The target is the ribonuclease P protein component from Bacteroidota.

Target sequence: MPHNNRYPKWERLCNVRSIATLFETGESCFNFPLKIYFIKNSLSHNRVLITVPKRGHKRAVDRNLLKRRIKESWRVIDKEAVSVHGMDLALVYIGTTIADYHKIFKSLSDGLEKIKERSA

Starting antibody Fv, numbered sequentially along each chain: VH: QVQLQQSGPGLVKPSQTLSLTCGISGDSITSSNVDWNWLRQSPSRGLEWLGRTILKSTVFNDYAVSMKSRITINPDTSRNQFSLQLNSVTPEDTAVYYCARLYDPVTLDDMERMDVWGRGTLVTVSS VL: QSVLTQPPSASGTPGQRVTISCSGSSSNIGEANVNWYQQVPGKPPKLLIYYTDKRASGVSDRFSGSKSGTSASLAISGLQSEDEADYYCEAVESNTNDRVFGGGTKLTVL

Modelled complex:
Amino acid sequence: MPHNNRYPKWERLCNVRSIATLFETGESCFNFPLKIYFIKNSLSHNRVLITVPKRGHKRAVDRNLLKRRIKESWRVIDKEAVSVHGMDLALVYIGTTIADYHKIFKSLSDGLEKIKERSA
Amino acid sequence: QVQLQQSGPGLVKPSQTLSLTCGISGDSITSSNVDWNWLRQSPSRGLEWLGRTILKSTVFNDYAVSMKSRITINPDTSRNQFSLQLNSVTPEDTAVYYCARLYDPVTLDDMERMDVWGRGTLVTVSS
Amino acid sequence: QSVLTQPPSASGTPGQRVTISCSGSSSNIGEANVNWYQQVPGKPPKLLIYYTDKRASGVSDRFSGSKSGTSASLAISGLQSEDEADYYCEAVESNTNDRVFGGGTKLTVL
């Protein structure tokens, strides 16, 4: 696999039924400005949906910026250190402002640590 | 209809432990997309969020920073209820205590909210 | 001490429009959504507004919420005698993830 800052297509959670299962039966973890939904999958890798709701951010340029910051945070985080393996996740932005990268990274990192503690 | 039914003693002596229980009807303590919360209300301090518990395969608790050293919230799946224990109480802990459900419908244009509240239990801390 | 600041009282006459303010900081209202609760004496709080401007199920369209900067506002149009109650705002504090409340506003309908 080429090394780059983008997360691969197989790590994108796109399947409609899998997304429905995640939101209907998955667990959640709150760590502002993110809410993280998660469920064990049966694969050898993680799949992630990143969502910035339109009600909270009506301009597409703002939503896309937030999505890029969340994607980059997910890409950089050491999944082995936080024991995130074989998970379907949804990363939902719930803040009312356009948070900077550092705030989003810390939120995601701390949130995954909370999930690690539950999964023990 | 989801209902929350609180019980516990209304009088507690200083330095002792305040204990309350919240029973859940019309929902399950393990339901997806819900958190189970304790709050309190006093004339001098208003409404305060104390903490929450989330029960699925394991228990996860979040406590208010100011309460973290004294508070425990425990779910009980066999009785479909959750409890509050607050240690080392003082008269400043006198309040009406509420349990509440935080519900998140997990839709793109909707958000989490404390949509169901118990009736409240007045707890007086007095020597 | 409440983290969010509300005026302790507000008043209006039937049919009037009233607003109740809620002042916070950049680490709560400035970046988080605001919820509002109505509390009739002797009853628990009842959710009125969440997601800053979305009405809870069964809540009259006379109630509306908004925020700007580090402040939020609840507006009640067409004031009625049954609107007499205490009103509380709530937001998440980003530094702690705590839910924090205003001190409450007692609305009197004259």

All structures and binding effects here are computed predictions, not measurements.

## Round 1

Problem: In CDR-H2, VH S57 hydrogen-bonds to target E27, and VH F60 rests against target R118. True or false: S57->V with F60->R is predicted to favor binding.

Solution: False; predicted binding weakens. VH R60 forms a salt bridge with target E27, but V57 cannot hydrogen-bond through its side chain. The bridge may not repay the lost hydroxyl and ring.

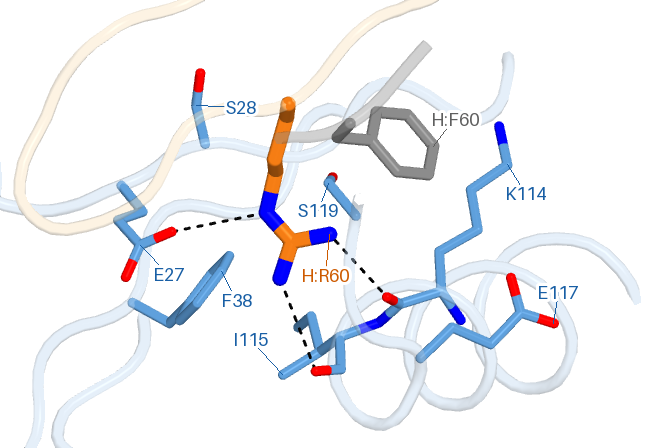
VH F60->R near target E27, F38 and I115, with the old side chain gray, the new orange and target residues blue. Dashes in these pictures mark polar contacts in a single prediction; the description keeps to bonds found in a majority of the models.

## Round 2

Problem: VH V106 (CDR-H3) touches target F23 and Y37. VL N97 (CDR-L3) touches target F30 and hydrogen-bonds to N31 and the F32 backbone. Would you kindly say whether V106->F with N97->F should bind more tightly or loosely?

Solution: Far more loosely, by prediction, with no reliable binding pose. Either ring may be too bulky, and phenylalanine cannot replace asparagine's hydrogen bonds.

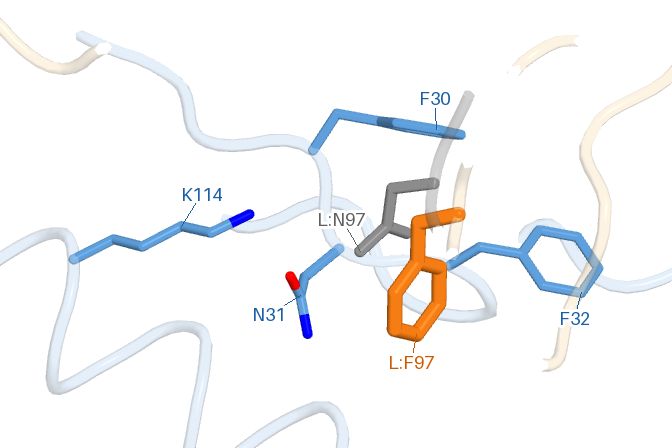
VL N97->F beside target F30, N31 and F32.

## Round 3

Problem: VH K56 (CDR-H2) lies against target E27. VH D104 (CDR-H3) pairs with target K35 and hydrogen-bonds to Y37. Following K56->R and D104->S, how does predicted binding compare?

Solution: It is worse. VH R56 still meets target E27, while S104 keeps only a hydrogen bond to target K35. The lost salt bridge is a plausible, unisolated cause.

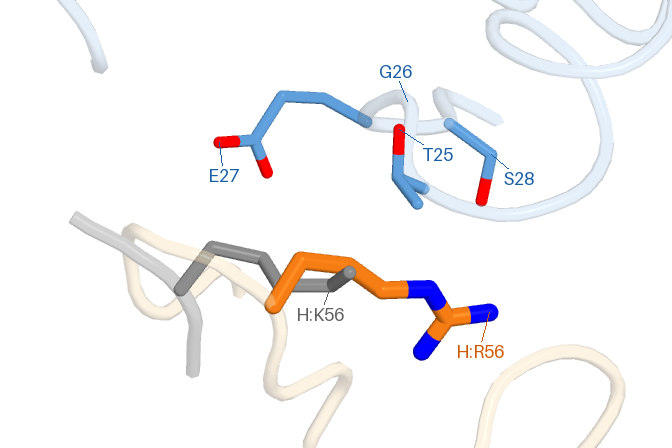
VH K56->R beside target T25 and E27.

## Round 4

Problem: VH I54 (CDR-H2) grazes target S28 and R118, and VL N33 (CDR-L1) touches target T96. What is the predicted effect of I54->R with N33->D?

Solution: Positive. VH R54 hydrogen-bonds to the target S28 backbone, which isoleucine's side chain cannot do. VL D33 stays against target T96, and its charge may suit this basic protein. Either could be responsible; both enter the working design.

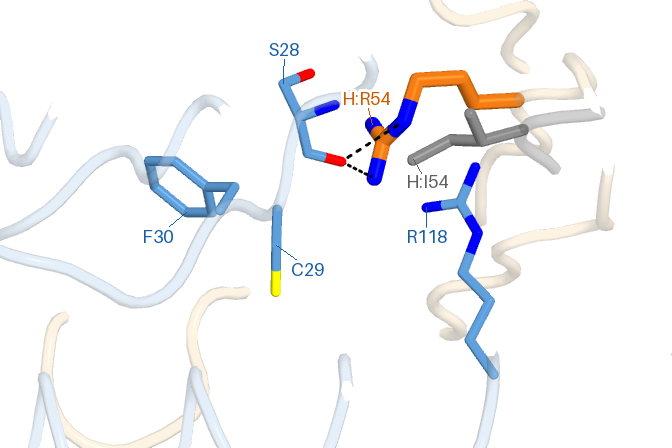
VH I54->R near target S28, C29 and R118.

## Round 5

Problem: VL Y51 (CDR-L2) leans on target R55. Would Y51->N make a stronger or weaker predicted binder than the working design?

Solution: Weaker. VL N51 still touches target R55, whose salt bridge shifts from VL D53 to VL D33. An aromatic face probably supports arginine better than a small amide does.

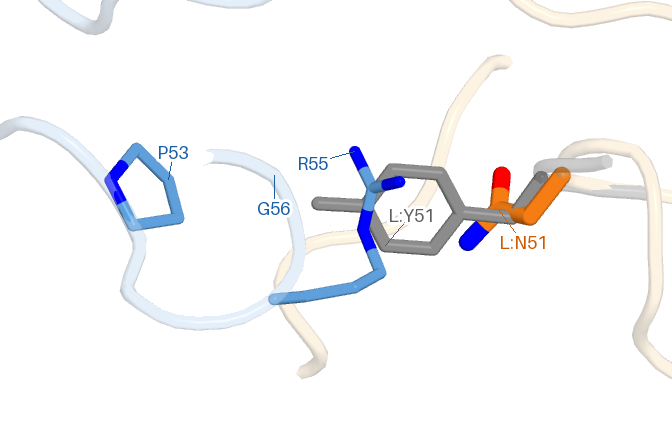
VL Y51->N beside target P53 and R55.

## Round 6

Problem: VL G30 (CDR-L1) brushes target T96 and T97. True or false: G30->E is predicted to favor binding.

Solution: False; predicted binding is about the same, so glycine stays. VL E30 hydrogen-bonds to target T96 through its backbone, suggesting that the acidic side chain adds little.

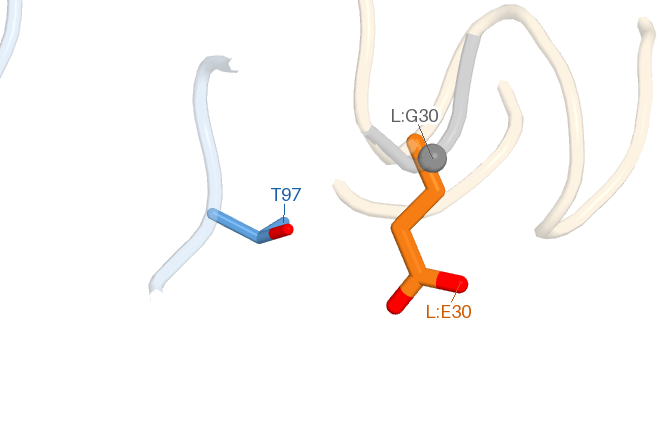
VL G30->E near target T97.

## Round 7

Problem: VH K56 now lies against target T25 and E27. Could you tell me whether K56->M should tighten or loosen binding?

Solution: It loosens predicted binding greatly. Methionine touches the same residues, so the likely loss is positive charge beside acidic target E27. The bond from VH R54 to target S28 also disappears, but it did so harmlessly in round 6.

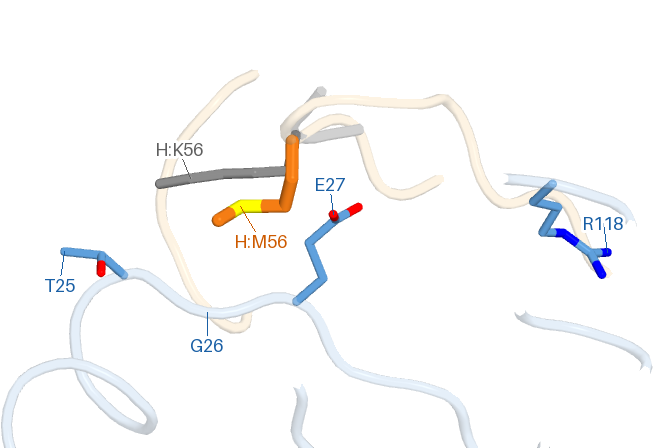
VH K56->M beside target T25 and E27.

## Round 8

Problem: VH S32 (CDR-H1) hydrogen-bonds to the target E24 backbone and touches T25. Following S32->D, how does the binder compare with the working design?

Solution: It is predicted to bind worse. VH D32 touches target E24 without the hydrogen bond. Aspartate lacks serine's hydroxyl donor and brings like charges together, both likely costs.

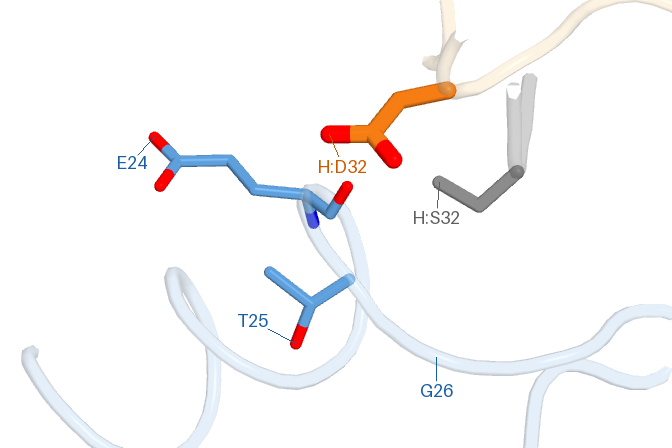
VH S32->D beside target E24 and T25.

## Round 9

Problem: VH F60 now nestles among target C29, K114, I115 and R118. What is the predicted effect of F60->V?

Solution: Negative. Valine reaches only target R118. It is hydrophobic but seems too short to cover this patch between strand and helix. Round 1 also fits a preference for the ring.

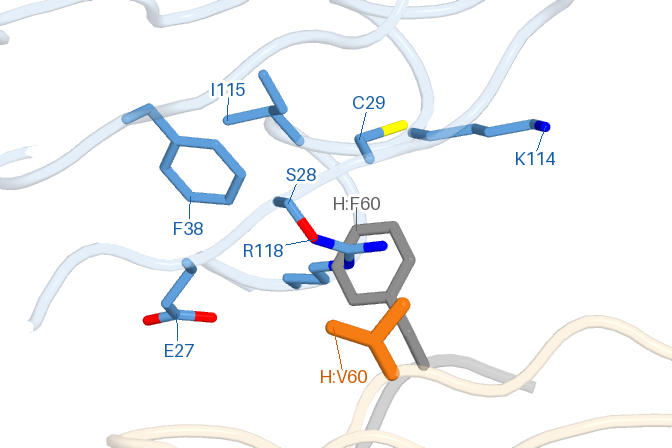
VH F60->V near target C29, K114, I115 and R118.

## Round 10

Problem: VH P105 (CDR-H3) has no stable target contact. Would P105->K give a stronger or weaker predicted binder?

Solution: Stronger, and it joins the working design. VH K105 only just reaches target E24, while VH D35 gains a salt bridge to target K35 and VH V106 meets target V92. Charge attraction may help, as may freeing the loop from proline.

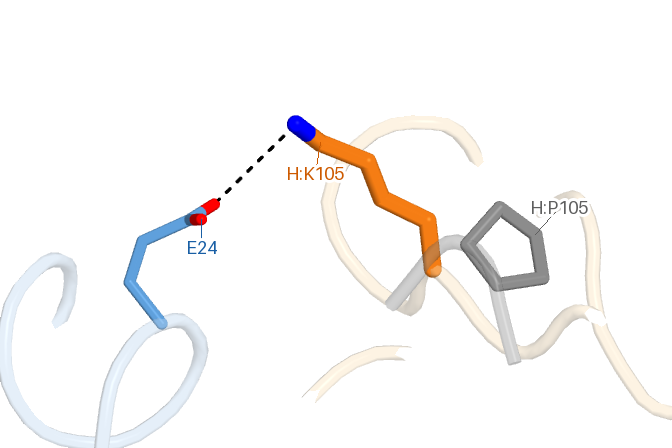
VH P105->K near target E24.

## Round 11

Problem: Neither VH Y103 (CDR-H3) nor VL K54 (CDR-L2) holds a steady target contact. True or false: Y103->H with K54->Q is predicted to favor binding.

Solution: False; predicted binding declines. VL Q54 hydrogen-bonds to target R55, and VH H103 stays clear of the target. The bridge from VH D35 to target K35 is lost, but these contacts do not clearly explain the result.

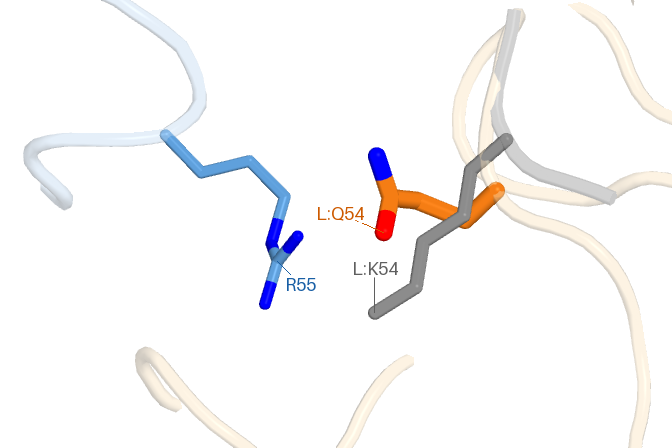
VL K54->Q beside target R55.

## Round 12

Problem: VH S32 touches target E24 and hydrogen-bonds to its backbone. Would you kindly say whether S32->R should bind more tightly or loosely?

Solution: More loosely, by prediction. Arginine keeps the bond and touches target T25, but VH K56 loses T25, and salt bridges to target K35 and R118 disappear. With round 8, this suggests a site suited to a small, neutral residue.

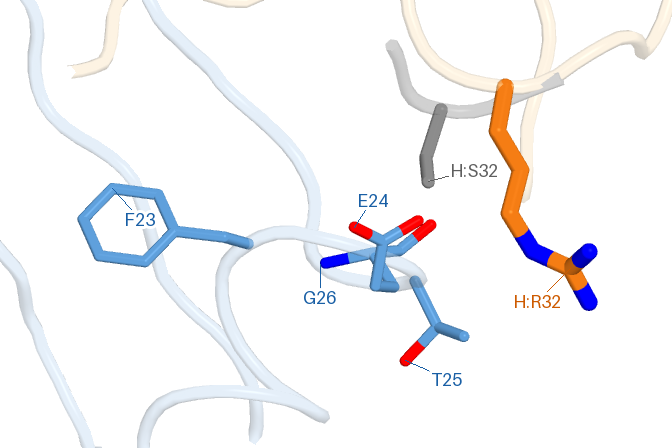
VH S32->R beside target F23, E24 and T25.

## Round 13

Problem: VH Y103 and VH M114, both in CDR-H3, lack lasting target contacts. Following Y103->H and M114->F, how does predicted binding compare?

Solution: It is comparable, and neither is kept. Both new residues remain off the target, and hydrogen bonds around VH D104 rearrange with little apparent consequence.

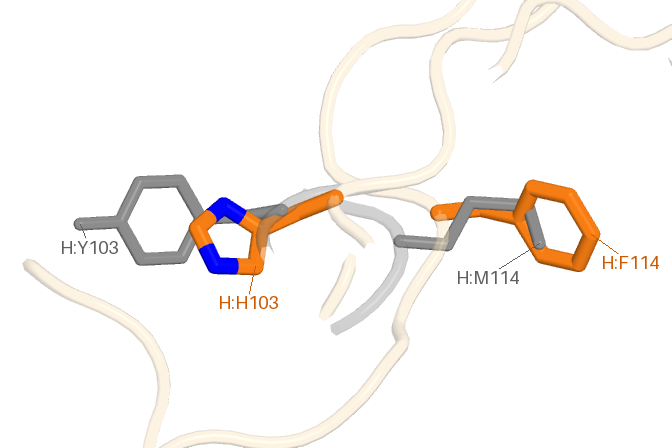
VH Y103->H and M114->F, with no target residue close enough to draw.

## Round 14

Problem: VH D35 (CDR-H1) forms a salt bridge with target K35, and VH K56 touches target T25 and E27. What is the predicted effect of D35->A with K56->R?

Solution: Neutral, so the working design stands. VH A35 loses contact, while R56 keeps a positive charge beside target E27. Unless the effects cancel, this bridge is dispensable and arginine is tolerated, pointing to D104->S as the cost in round 3.

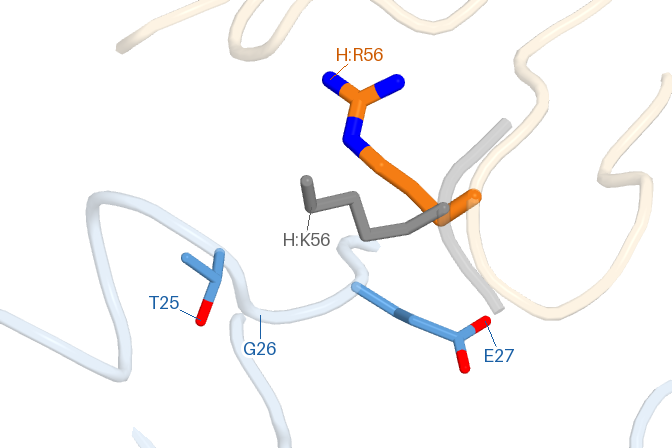
VH K56->R beside target T25, G26 and E27.

## Round 15

Problem: VH K56 meets target T25 and E27, and VH D109 (CDR-H3) pairs with target R55. Would K56->Y with D109->Y make a stronger or weaker predicted binder?

Solution: Weaker. VH Y56 touches target E27, and Y109 lies against target P53 and R55. Each ring replaces a complementary charge, so either could be at fault; round 7 suggests that losing the lysine contributes.

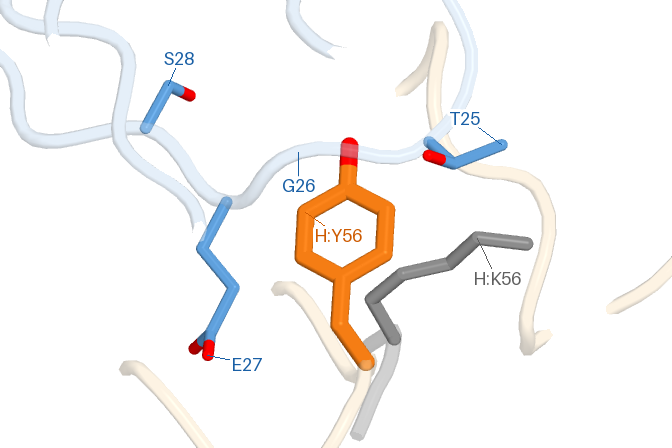
VH K56->Y beside target T25, E27 and S28.

## Round 16

Problem: VH D115 (CDR-H3) and VL K54 make no persistent target contact. True or false: D115->E with K54->Q is predicted to favor binding.

Solution: True, and both enter the working design. VL Q54 hydrogen-bonds to target R55, replacing a potentially repulsive lysine, while VH E115 stays off the target. The same glutamine was part of a weaker variant in round 11, so it cannot take sole credit.

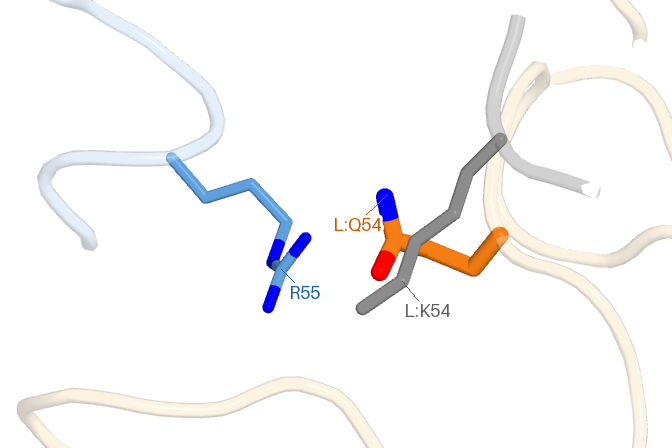
VL K54->Q next to target R55.

## What the target wants

The best design carries VH I54->R, P105->K and D115->E with VL N33->D and K54->Q. It is predicted to bind far better than the starting antibody, through a confidently modelled interface.

Final sequence: VH: QVQLQQSGPGLVKPSQTLSLTCGISGDSITSSNVDWNWLRQSPSRGLEWLGRTRLKSTVFNDYAVSMKSRITINPDTSRNQFSLQLNSVTPEDTAVYYCARLYDKVTLDDMERMEVWGRGTLVTVSS VL: QSVLTQPPSASGTPGQRVTISCSGSSSNIGEADVNWYQQVPGKPPKLLIYYTDQRASGVSDRFSGSKSGTSASLAISGLQSEDEADYYCEAVESNTNDRVFGGGTKLTVL

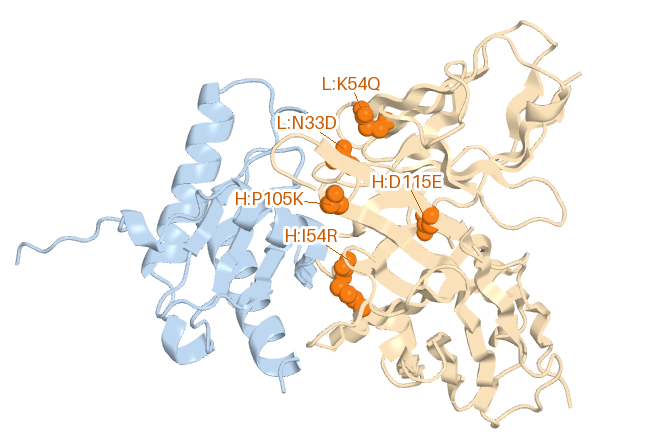
The final complex, with the target pale blue, the binder pale orange and side chains that differ from the start as orange spheres.

The predictions favor positive charge facing the target's acidic residues: VH K56 beside E27, and VH K105, which ends up salt-bridged to E24. They favor a small hydroxyl at VH S32 and aromatic rings at VH F60, over target C29, F38 and I115, and at VL Y51, beside target R55.

Paired mutations give more tentative support to an acid at VH D104 for target K35, a compact hydrophobic residue at VH V106, and hydrogen-bonding side chains at VH R54, VH S57, VL Q54 and VL N97. VL E31, bridging to target K103, and VL V92, against target F30 and F32, also hold the modelled interface but are untested.

The predictions disfavor removing the charge at VH 56, charging VH 32, replacing those rings with smaller residues, and putting phenylalanine at VH 106 and VL 97 together.